# Design review: a minibinder for thiol:disulfide interchange protein

The target is thiol:disulfide interchange protein.

Target sequence: MINLFSKSFSTTSPALPKVALLALAVAITGCNSNSTEAKQNQPTTSKTASSSESDAAVVKAIEDNLKASGIEQKILSAVPTSMENIYWVNAEGAPAFYSDKEGRHIILGQILEVGQSQPIEISTELRAKIAKEKLAAVPKDELIIYPAKGATKAVIYSFTDADCPYCTKMHSEMEQLNAEGIEVRYLAWPRSQDSLPKMESIWCSDDPKSAMDKAKKGEPLSSPKCDSPVQSHIELGVSLGVSGTPAVFTESGVQIGGYLPAKDMAAAAIANK

Starting binder sequence: MKKSSTLLYLFFKIAVEDLKENPDDPDVEEQVRQMYMLLMERGEDDEDEIQDAFDDVMDAVEEFERRR

Computed backbone of the complex, before any changes:
């Protein structure tokens, strides 16, 4: 069962989405107070929360074991988690996963830390750090940007599909988002092969912002051709675990949801900037 | 195309099996479609096997839709 298709972000499923979203929100709100625990200097775990330091031996072990199974894969990092001997692994061009120190097991799913506080999925801070880095690396000319009115209070990245009703609803609220101080940056996420040509036409347009506005209103588009960034945006979204649209990330890499009404989206974006 | 496979292809095969077991799950279908598009664009895995697995699972989804 691949945990990356969790129903929490793309459907109206009631049980699992709330826990996953609350864990992400609690991690951001609580991480500032818990960052001092990373400084409590346990020798074996002192780098887990405060550095993204990859364990090269674990990286090699994973690569070697995958190769022994006939799988050629570059592993970008294997970072210790709060669980002894459990690592958060980033692979080039594939979803992230958990592995053991020996690199002999792949765990597809969530690990919840429970106790005195709200449950926290243990990769949450590592996911946010990675998302921040990867989103910041996207060239601005590959983004379709709707700036805030006045001072920018927060920036969000939204993986969007022109044919997605919730994406269209979020877009119809763009003026309110911008008035609340939110800059919105779109990345392409065609949910099916039928959407792919439309998304490429938007990104290949001489004026992608105008093309996006027209597409979200259901208006006709020209079909220009170019070497679009759409496939690289799909690769990025897959690596970040995007499983539905809109998928909304803050500049700090925190996923704040799928669709939220503009006032709630703006509040979430500012609280998690 | 080489005989080796990628991790994305392994995860795609797992998602395909999950969709066969849950043919009415739109999130799993979206994951399968996204991985399919990415795998075919990269050309790093066996394209015939990817296409066969995709067609097989999408036939199962269509069969489920007809029986509803």
């Amino acid at each position: 069962m691949i945990n990356l298709f969790s129903k929490s972000f793309s459907t109206t499923s009631p049980a699992l989405p709330k826990v996953a979203l609350l864990a992400l929100a609690v991690a951001i709100t609580g991480c500032n107070s818990n960052s001092t625990e990373a400084k409590q200097n346990q020798p074996t775990t002192s780098k887990t929360a405060s550095s993204s330091e990859s364990d090269a031996a674990v990286v090699k072990a994973i690569e070697d074991n995958l190769k022994a199974s006939g799988i050629e894969q570059k592993i970008l990092s294997a970072v210790p988690t709060s669980m002894e001997n459990i690592y958060w692994v980033n692979a080039e061009g594939a979803p992230a996963f958990y592995s053991d120190k020996e690199g002999r097991h792949i765990i597809l799913g969530q690990i919840l830390e429970v106790g005195q506080s709200q449950p926290i999925e243990i990769s949450t801070e590592l996911r946010a750090k990675i998302a921040k880095e990867k989103l910041a690396a996207v060239p601005k000319d590959e983004l379709i940007i709707y700036p805030a009115k006045g001072a920018t209070k927060a920036v969000i990245y939204s993986f969007t599909d022109a044919d997605c009703p919730y994406c269209t609803k979020m877009h119809s609220e763009m003026e309110q988002l911008n008035a609340e101080g939110i800059e919105v940056r779109y990345l392409a996420w065609p949910r099916s092969q039928d959407s792919l040509p439309k998304m490429e036409s938007i990104w290949c347009s001489d004026d992608p912002k105008s093309a996006m506005d027209k597409a979200k209103k259901g208006e006709p588009l020209s079909s220009p051709k170019c070497d679009s960034p759409v496939q690289s945006h799909i690769e990025l979204g897959v690596s970040l675990g995007v499983s539905g649209t809109p998928a909304v990330f803050t500049e700090s890499g925190v996923q704040i949801g799928g669709y939220l009404p503009a006032k709630d989206m703006a509040a979430a974006a500012i609280a998690n900037k | 195309m080489k005989k080796s496979s990628t991790l994305l292809y392994l995860f795609f095969k797992i998602a395909v099996e999950d969709l066969k077991e849950n043919p009415d799950d739109p999130d799993v279908e979206e994951q399968v479609r996204q991985m399919y598009m990415l795998l075919m664009e990269r050309g790093e895995d066996d394209e015939d096997e990817i296409q066969d697995a995709f067609d097989d699972v999408m036939d199962a989804v269509e069969e489920f839709e007809r029986r509803r």

All structures and binding outcomes here are computed predictions, not assay measurements.

## Glu41Asp

According to the structural model, Glu41Asp increases binding to the target. This residue in the binder's second helix rests against target Gln231 before and after the swap, which keeps the charge and removes a methylene. The binder also settles differently, bringing its Ile14 against target Leu108, so the benefit may come from that hydrophobic contact. This mutant becomes the current lead.

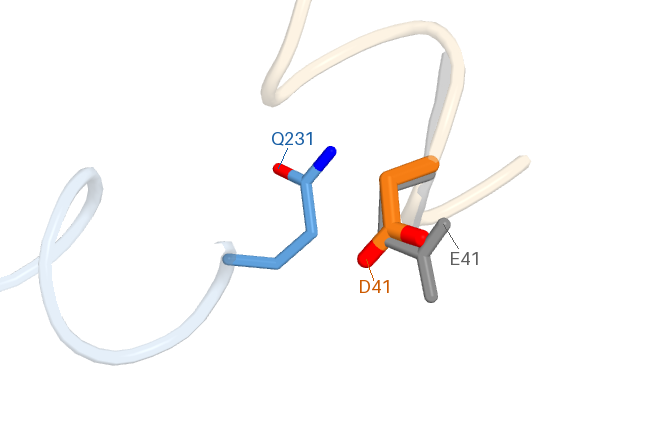
Glu41Asp beside target Gln231, with the old side chain gray, the new one orange and target residues blue. Here and below, any dashes link polar atoms that lie close in one sampled model; some don't hold up in repeat predictions, and the text doesn't count them.

## Ser5Glu

The binder with Ser5Glu is expected to bind about as avidly as the current lead. This loop residue hydrogen-bonds through its backbone to the backbones of target Gly70 and Glu72. Glutamate preserves those bonds, which probably explains the tolerance. Ser5 stays.

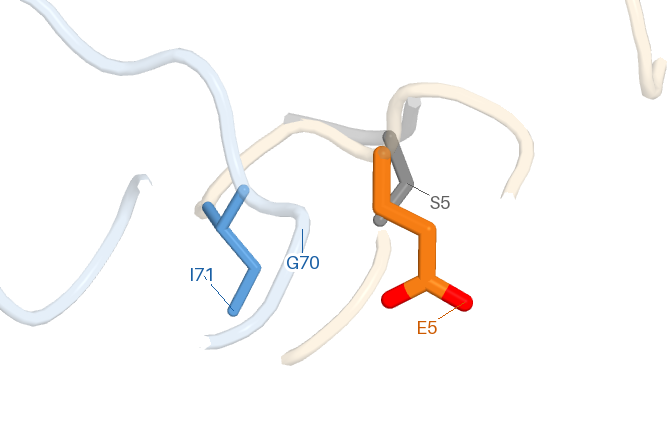
Ser5Glu with target Gly70 and Ile71.

## Arg42Tyr

Predicted affinity following Arg42Tyr is maintained. In the second helix, arginine forms a salt bridge with target Glu235 and lies against target Gly93, hydrogen-bonding to its backbone. Tyrosine offers only a hydrogen bond to Glu235. Binder Ser5 and Leu10 also lose their respective contacts with target Gly70 and Ile71. The contacts do not explain why these losses cost so little. Arg42 stays.

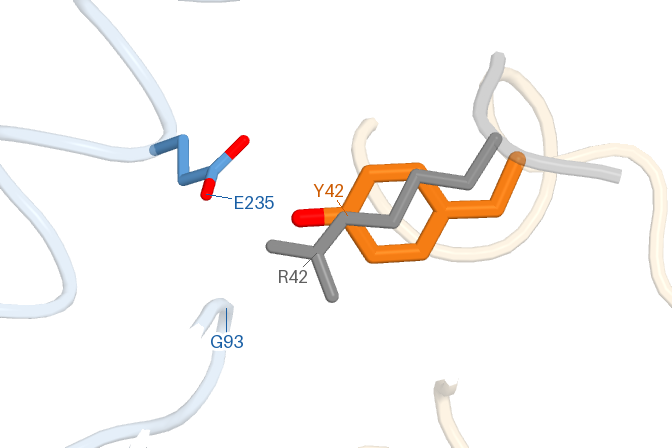
Arg42Tyr with target Gly93 and Glu235.

## Asp18Phe+Gln34Phe

The prediction flags Asp18Phe+Gln34Phe for a possible large affinity loss. In the first helix, position 18 loses its hydrogen bond to the backbone of target Asn3. In the second, Phe34 still meets target Trp189 but gives up glutamine's contact with Ile234 and hydrogen bond to the Pro190 backbone.

The binder moves, and its Glu30 trades hydrogen bonds with target Trp189 and Gly244 for a salt bridge with Arg191. A rigid ring may fit poorly at position 34, though neither swap is tested alone. Both are dropped.

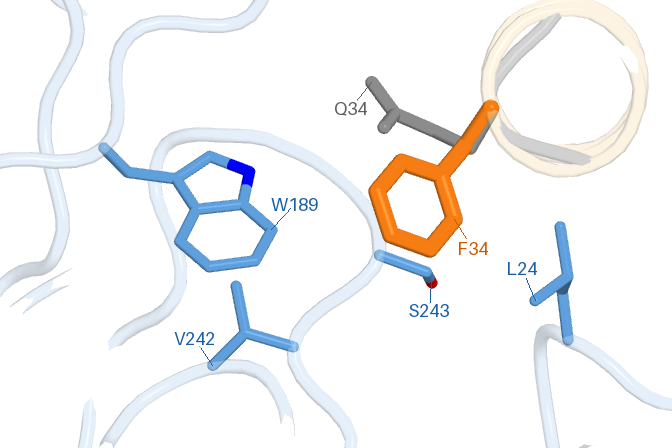
Gln34Phe, with the old binder overlaid on the new pose, and target Leu24, Trp189, Val242 and Ser243.

## Glu30Asn+Gln34Met

Computed affinity for Glu30Asn+Gln34Met shows an improvement over the current lead. In the second helix, Asn30 keeps the hydrogen bond to target Trp189, leans on Ser243 instead of Arg191, and loses the bond to the Gly244 backbone. Binder Gln31 also gains contact with target Ser243.

Met34 forfeits glutamine's hydrogen bond but nestles among target Trp189, Pro190, Arg191 and Ile234. A flexible, nonpolar chain plausibly suits the rings and aliphatic surfaces there, although the credit cannot be divided between the swaps. Both are carried forward.

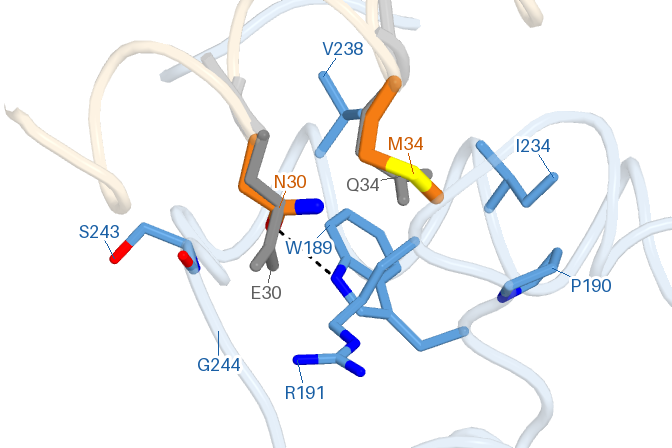
Glu30Asn+Gln34Met among target Trp189, Pro190, Arg191, Ile234 and Ser243.

## Arg33Glu

In the model, Arg33Glu leaves binding essentially unaffected. This second-helix position exchanges a hydrogen bond to target Gln193 for contact with Ser192. Tolerance of a charge reversal suggests that neither the positive charge nor that bond is essential. The current lead stands.

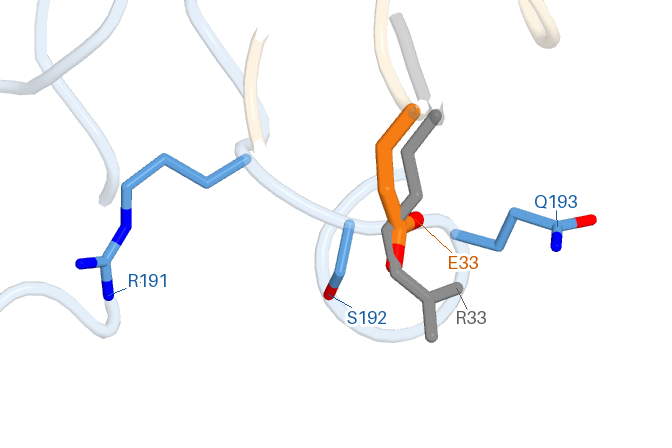
Arg33Glu with target Arg191, Ser192 and Gln193.

## Leu10Trp+Asp27Asn

The Leu10Trp+Asp27Asn mutant is predicted to bind about as avidly as the current lead. In the first helix, tryptophan meets target Ile71 as leucine does, finding no new partner for its larger surface. In the second, Asn27 only grazes target Ser243 and Gly244. Binder Leu7 loses its backbone hydrogen bond to target Gln73. Neither swap is kept.

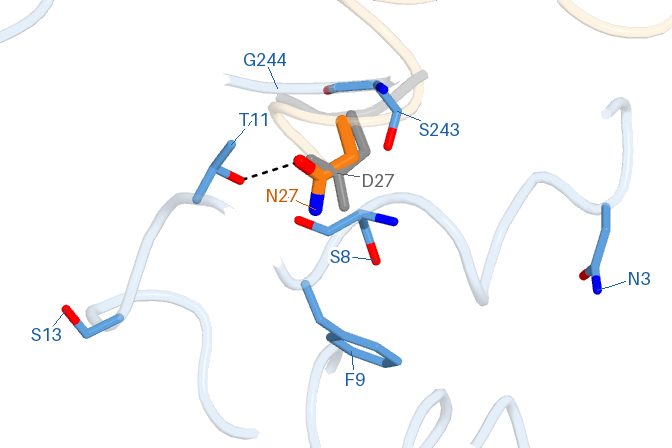
Asp27Asn with target residues including Asn3, Phe9, Ser243 and Gly244.

## Gln31Ile+Met34Gln+Met37Ile

Relative to the current lead, modelled affinity decreases following Gln31Ile+Met34Gln+Met37Ile, all in the second helix. Ile31 retains contact with target Ser243. Gln34 recovers its hydrogen bond to target Pro190 but lacks methionine's packing against Pro190 and Arg191. Ile37 keeps target Leu196 while losing Ser192 and Gln193.

A new salt bridge from binder Asp25 to target Lys7 and contact from binder Met35 to target Pro95 are not enough to compensate. Reduced packing at positions 34 and 37 is a plausible cause. The mutant is set aside.

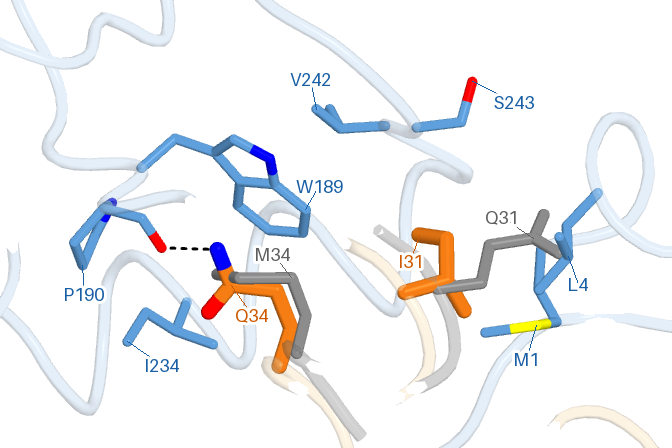
Gln31Ile+Met34Gln with target Trp189, Pro190, Ile234, Val242 and Ser243.

## Thr6Leu+Asp18Val+Met37Gln

Thr6Leu+Asp18Val+Met37Gln is flagged for a large predicted affinity loss. In the binder's loop, Leu6 makes firmer contact with target Ile71 than threonine does, while Val18 has no lasting partner. Gln37 leaves methionine's site at target Ser192, Gln193 and Leu196 for Gln231.

The binder is repositioned, and its Ser5 and Leu7 lose their backbone hydrogen bonds to target Gly70, Glu72 and Gln73, although binder Lys3 gains one to Glu72. This disrupted pairing may account for the decline, but no single swap can be blamed. None is kept.

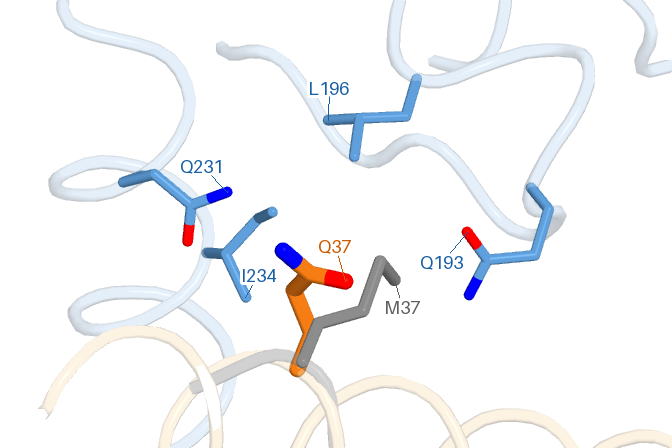
Met37Gln, with the old binder overlaid on the new pose, and target Gln193, Leu196, Gln231 and Ile234.

## Asp18Glu+Asp27Ala+Leu38Val

For Asp18Glu+Asp27Ala+Leu38Val, the affinity prediction is an improvement over the current lead. Glu18 has no persistent target contact, and Ala27 skims target Ser243 as aspartate does. The clearest change is in the second helix, where Val38 adds target Ile234 to leucine's partners, Glu235 and Val238.

The compact, branched side chain may sit more snugly against this target helix, though removing the charge at binder position 27 could also contribute. All three swaps enter the current lead.

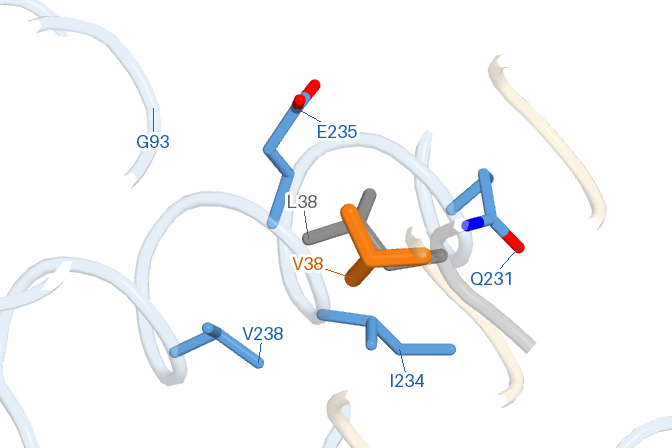
Leu38Val with target Gly93, Gln231, Ile234, Glu235 and Val238.

## Ser5Tyr

According to the model, Ser5Tyr leaves binding about the same. The backbone bonds to target Gly70 and Glu72 persist. The ring gains contact with target Ile71 while binder Leu10 loses it, so one hydrophobic contact may simply replace another. Ser5 is retained.

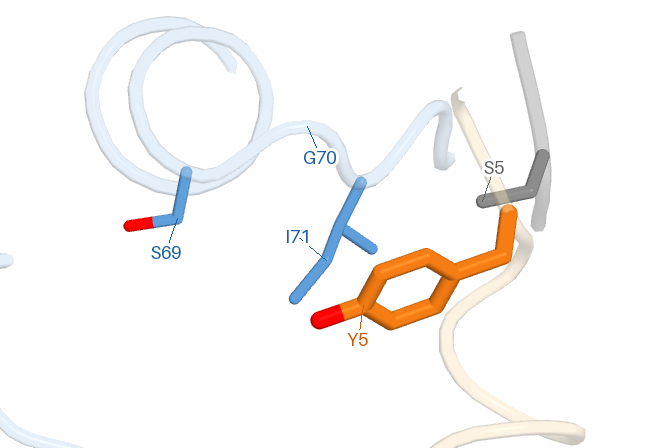
Ser5Tyr with target Ser69, Gly70 and Ile71.

## Ser4Asp+Pro26Ala

With Ser4Asp+Pro26Ala, the binder is expected to hold the target about as avidly as the current lead does. In the loop, Asp4 engages target Gly70 and Glu72 more closely than serine and forms a salt bridge with Lys67. Repulsion from the nearby Glu72 carboxylate may cancel that benefit. Position 26, in the second helix, only brushes target Ser243 with either residue. Neither swap is adopted.

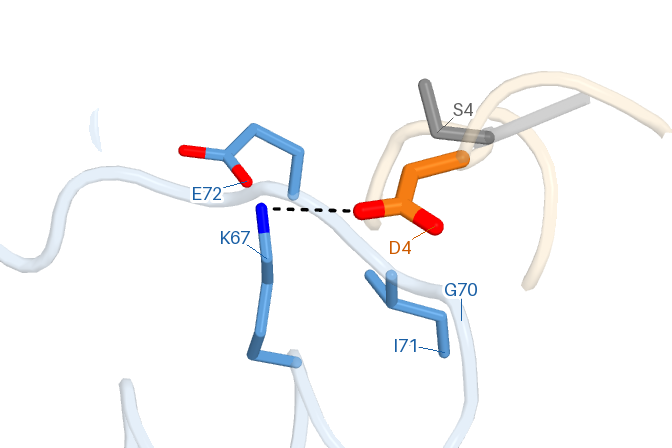
Ser4Asp with target Lys67, Gly70, Ile71 and Glu72.

## Arg33Gln

Computed affinity is maintained following Arg33Gln. In the current lead, Arg33 makes only glancing contact with target Arg191. Glutamine rests against target Ser192, and binder Asn30 gains a hydrogen bond to the Arg191 backbone. These polar contacts may be worth little more than contacts with water. The swap is not kept.

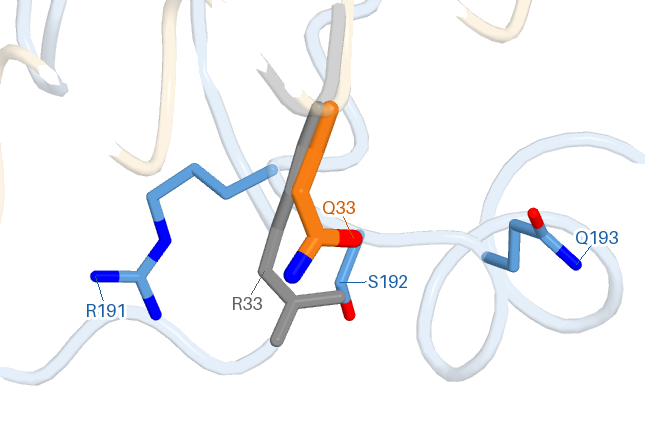
Arg33Gln with target Arg191, Ser192 and Gln193.

## Arg33Met

The prediction flags Arg33Met as possibly neutral for affinity. Methionine reaches target Ser192, as glutamate and glutamine do. With charged, polar and nonpolar side chains faring alike, this position appears to contribute little. Arg33 stays.

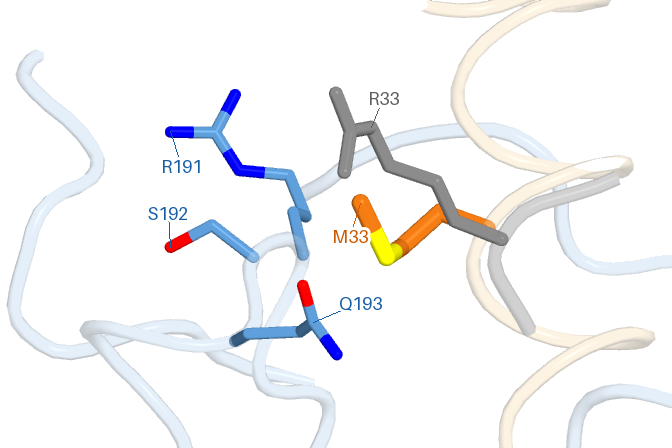
Arg33Met with target Arg191, Ser192 and Gln193.

## Ser5Met+Ala27Gly+Met34Leu

Modelled affinity for Ser5Met+Ala27Gly+Met34Leu shows a decline from the current lead. Met5 keeps the backbone bonds and takes over target Ile71 from binder Leu10, as the tolerated tyrosine does. Gly27 remains at the fringe of target Ser243, and Leu34 retains methionine's target partners, Trp189, Pro190, Arg191 and Ile234.

The contacts therefore leave the decline unexplained. Glycine may destabilize the helix, or branched leucine may fit less well than methionine. The current lead is unchanged.

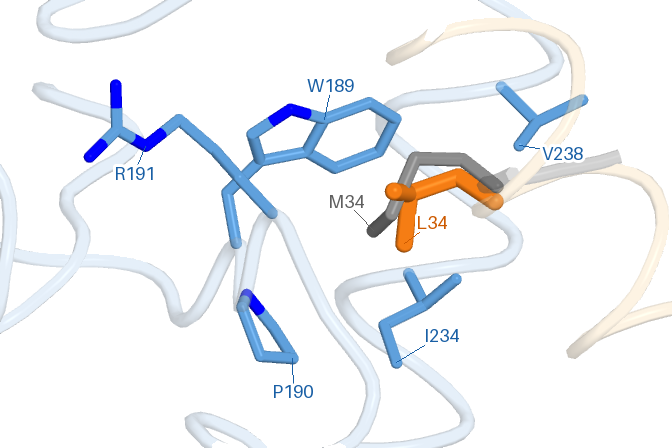
Met34Leu with target Trp189, Pro190, Arg191, Ile234 and Val238.

## Arg42Lys

The structural model indicates that Arg42Lys leaves binding largely unaffected. Lysine preserves the salt bridge with target Glu235 but loses the interactions with Gly93, while binder Phe11 gains contact with target Ala94. Together with the tyrosine mutant, this suggests that the Gly93 contacts are dispensable. Arg42 remains.

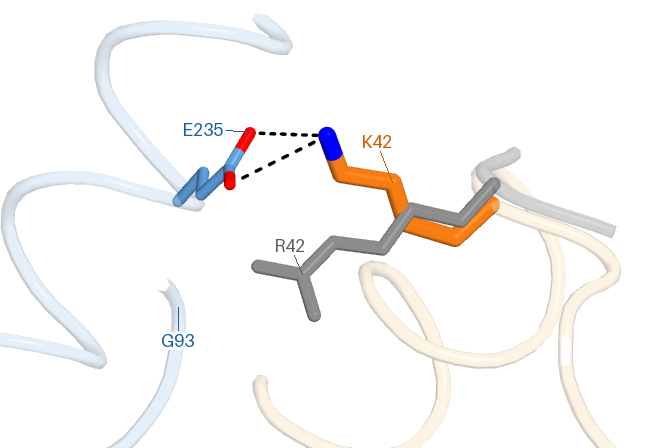
Arg42Lys with target Gly93 and Glu235.

## Tyr36Gln

The Tyr36Gln mutant is predicted to bind about as avidly as the current lead. Either side chain at this second-helix position scarcely reaches target Gln193, so removing the ring probably sacrifices little. The swap is not carried forward.

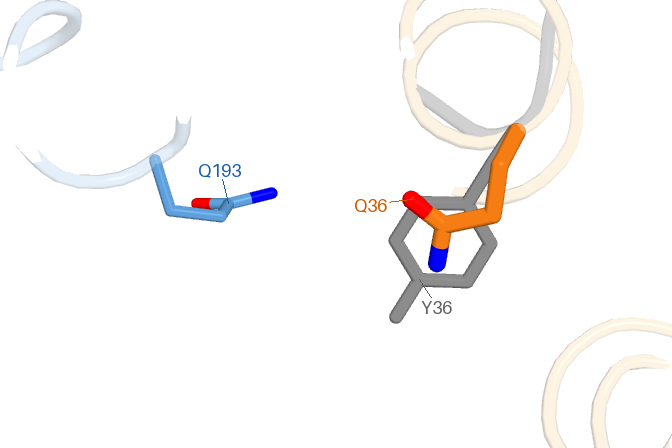
Tyr36Gln with target Gln193.

## The final design

The best design carries Asp18Glu+Asp27Ala+Glu30Asn+Gln34Met+Leu38Val+Glu41Asp. It is predicted to bind far better than the starting binder, and its interface is modelled with confidence.

Final binder sequence: MKKSSTLLYLFFKIAVEELKENPDDPAVENQVRMMYMVLMDRGEDDEDEIQDAFDDVMDAVEEFERRR

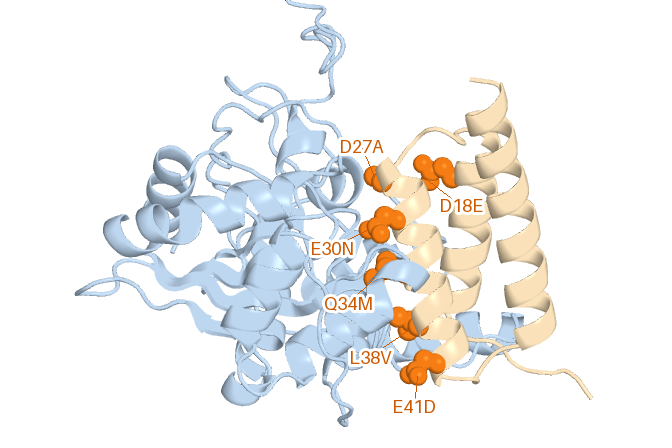
The final complex, with the target pale blue, the binder pale orange and side chains that differ from the start as orange spheres.

## What this target wants from a binder

The predictions favor a binder loop whose backbone, at Ser5, pairs with target Gly70 and Glu72; the side chain there can vary. Beside it, the first helix presents a hydrophobic face. Binder Leu7, Leu8, Phe11 and Ile14 together cover target Ala94, Pro95, Phe97, Ile106, Leu108 and Val238. These binder residues are never swapped, so their importance is inferred from contacts alone.

On the second helix, the favored combination has a short hydrogen-bonding Asn30 at target Trp189 and Gly244, a flexible nonpolar Met34 among target Trp189, Pro190, Arg191 and Ile234, and a compact Val38 against target Ile234, Glu235 and Val238. The short acidic Asp41, beside target Gln231, is the only gain traced to a single swap. Binder position 42 accepts arginine, lysine or tyrosine, each engaging target Glu235, while the swaps tried at positions 33 and 36 make little difference.

The predictions disfavor combinations that replace Met37, put phenylalanine, glutamine or leucine at binder position 34, introduce glycine at position 27, or break the backbone pairing at Ser5. Both large losses also carry a hydrophobic residue at binder position 18. Each warning comes from mutants with several swaps, so these changes are best avoided until tested individually.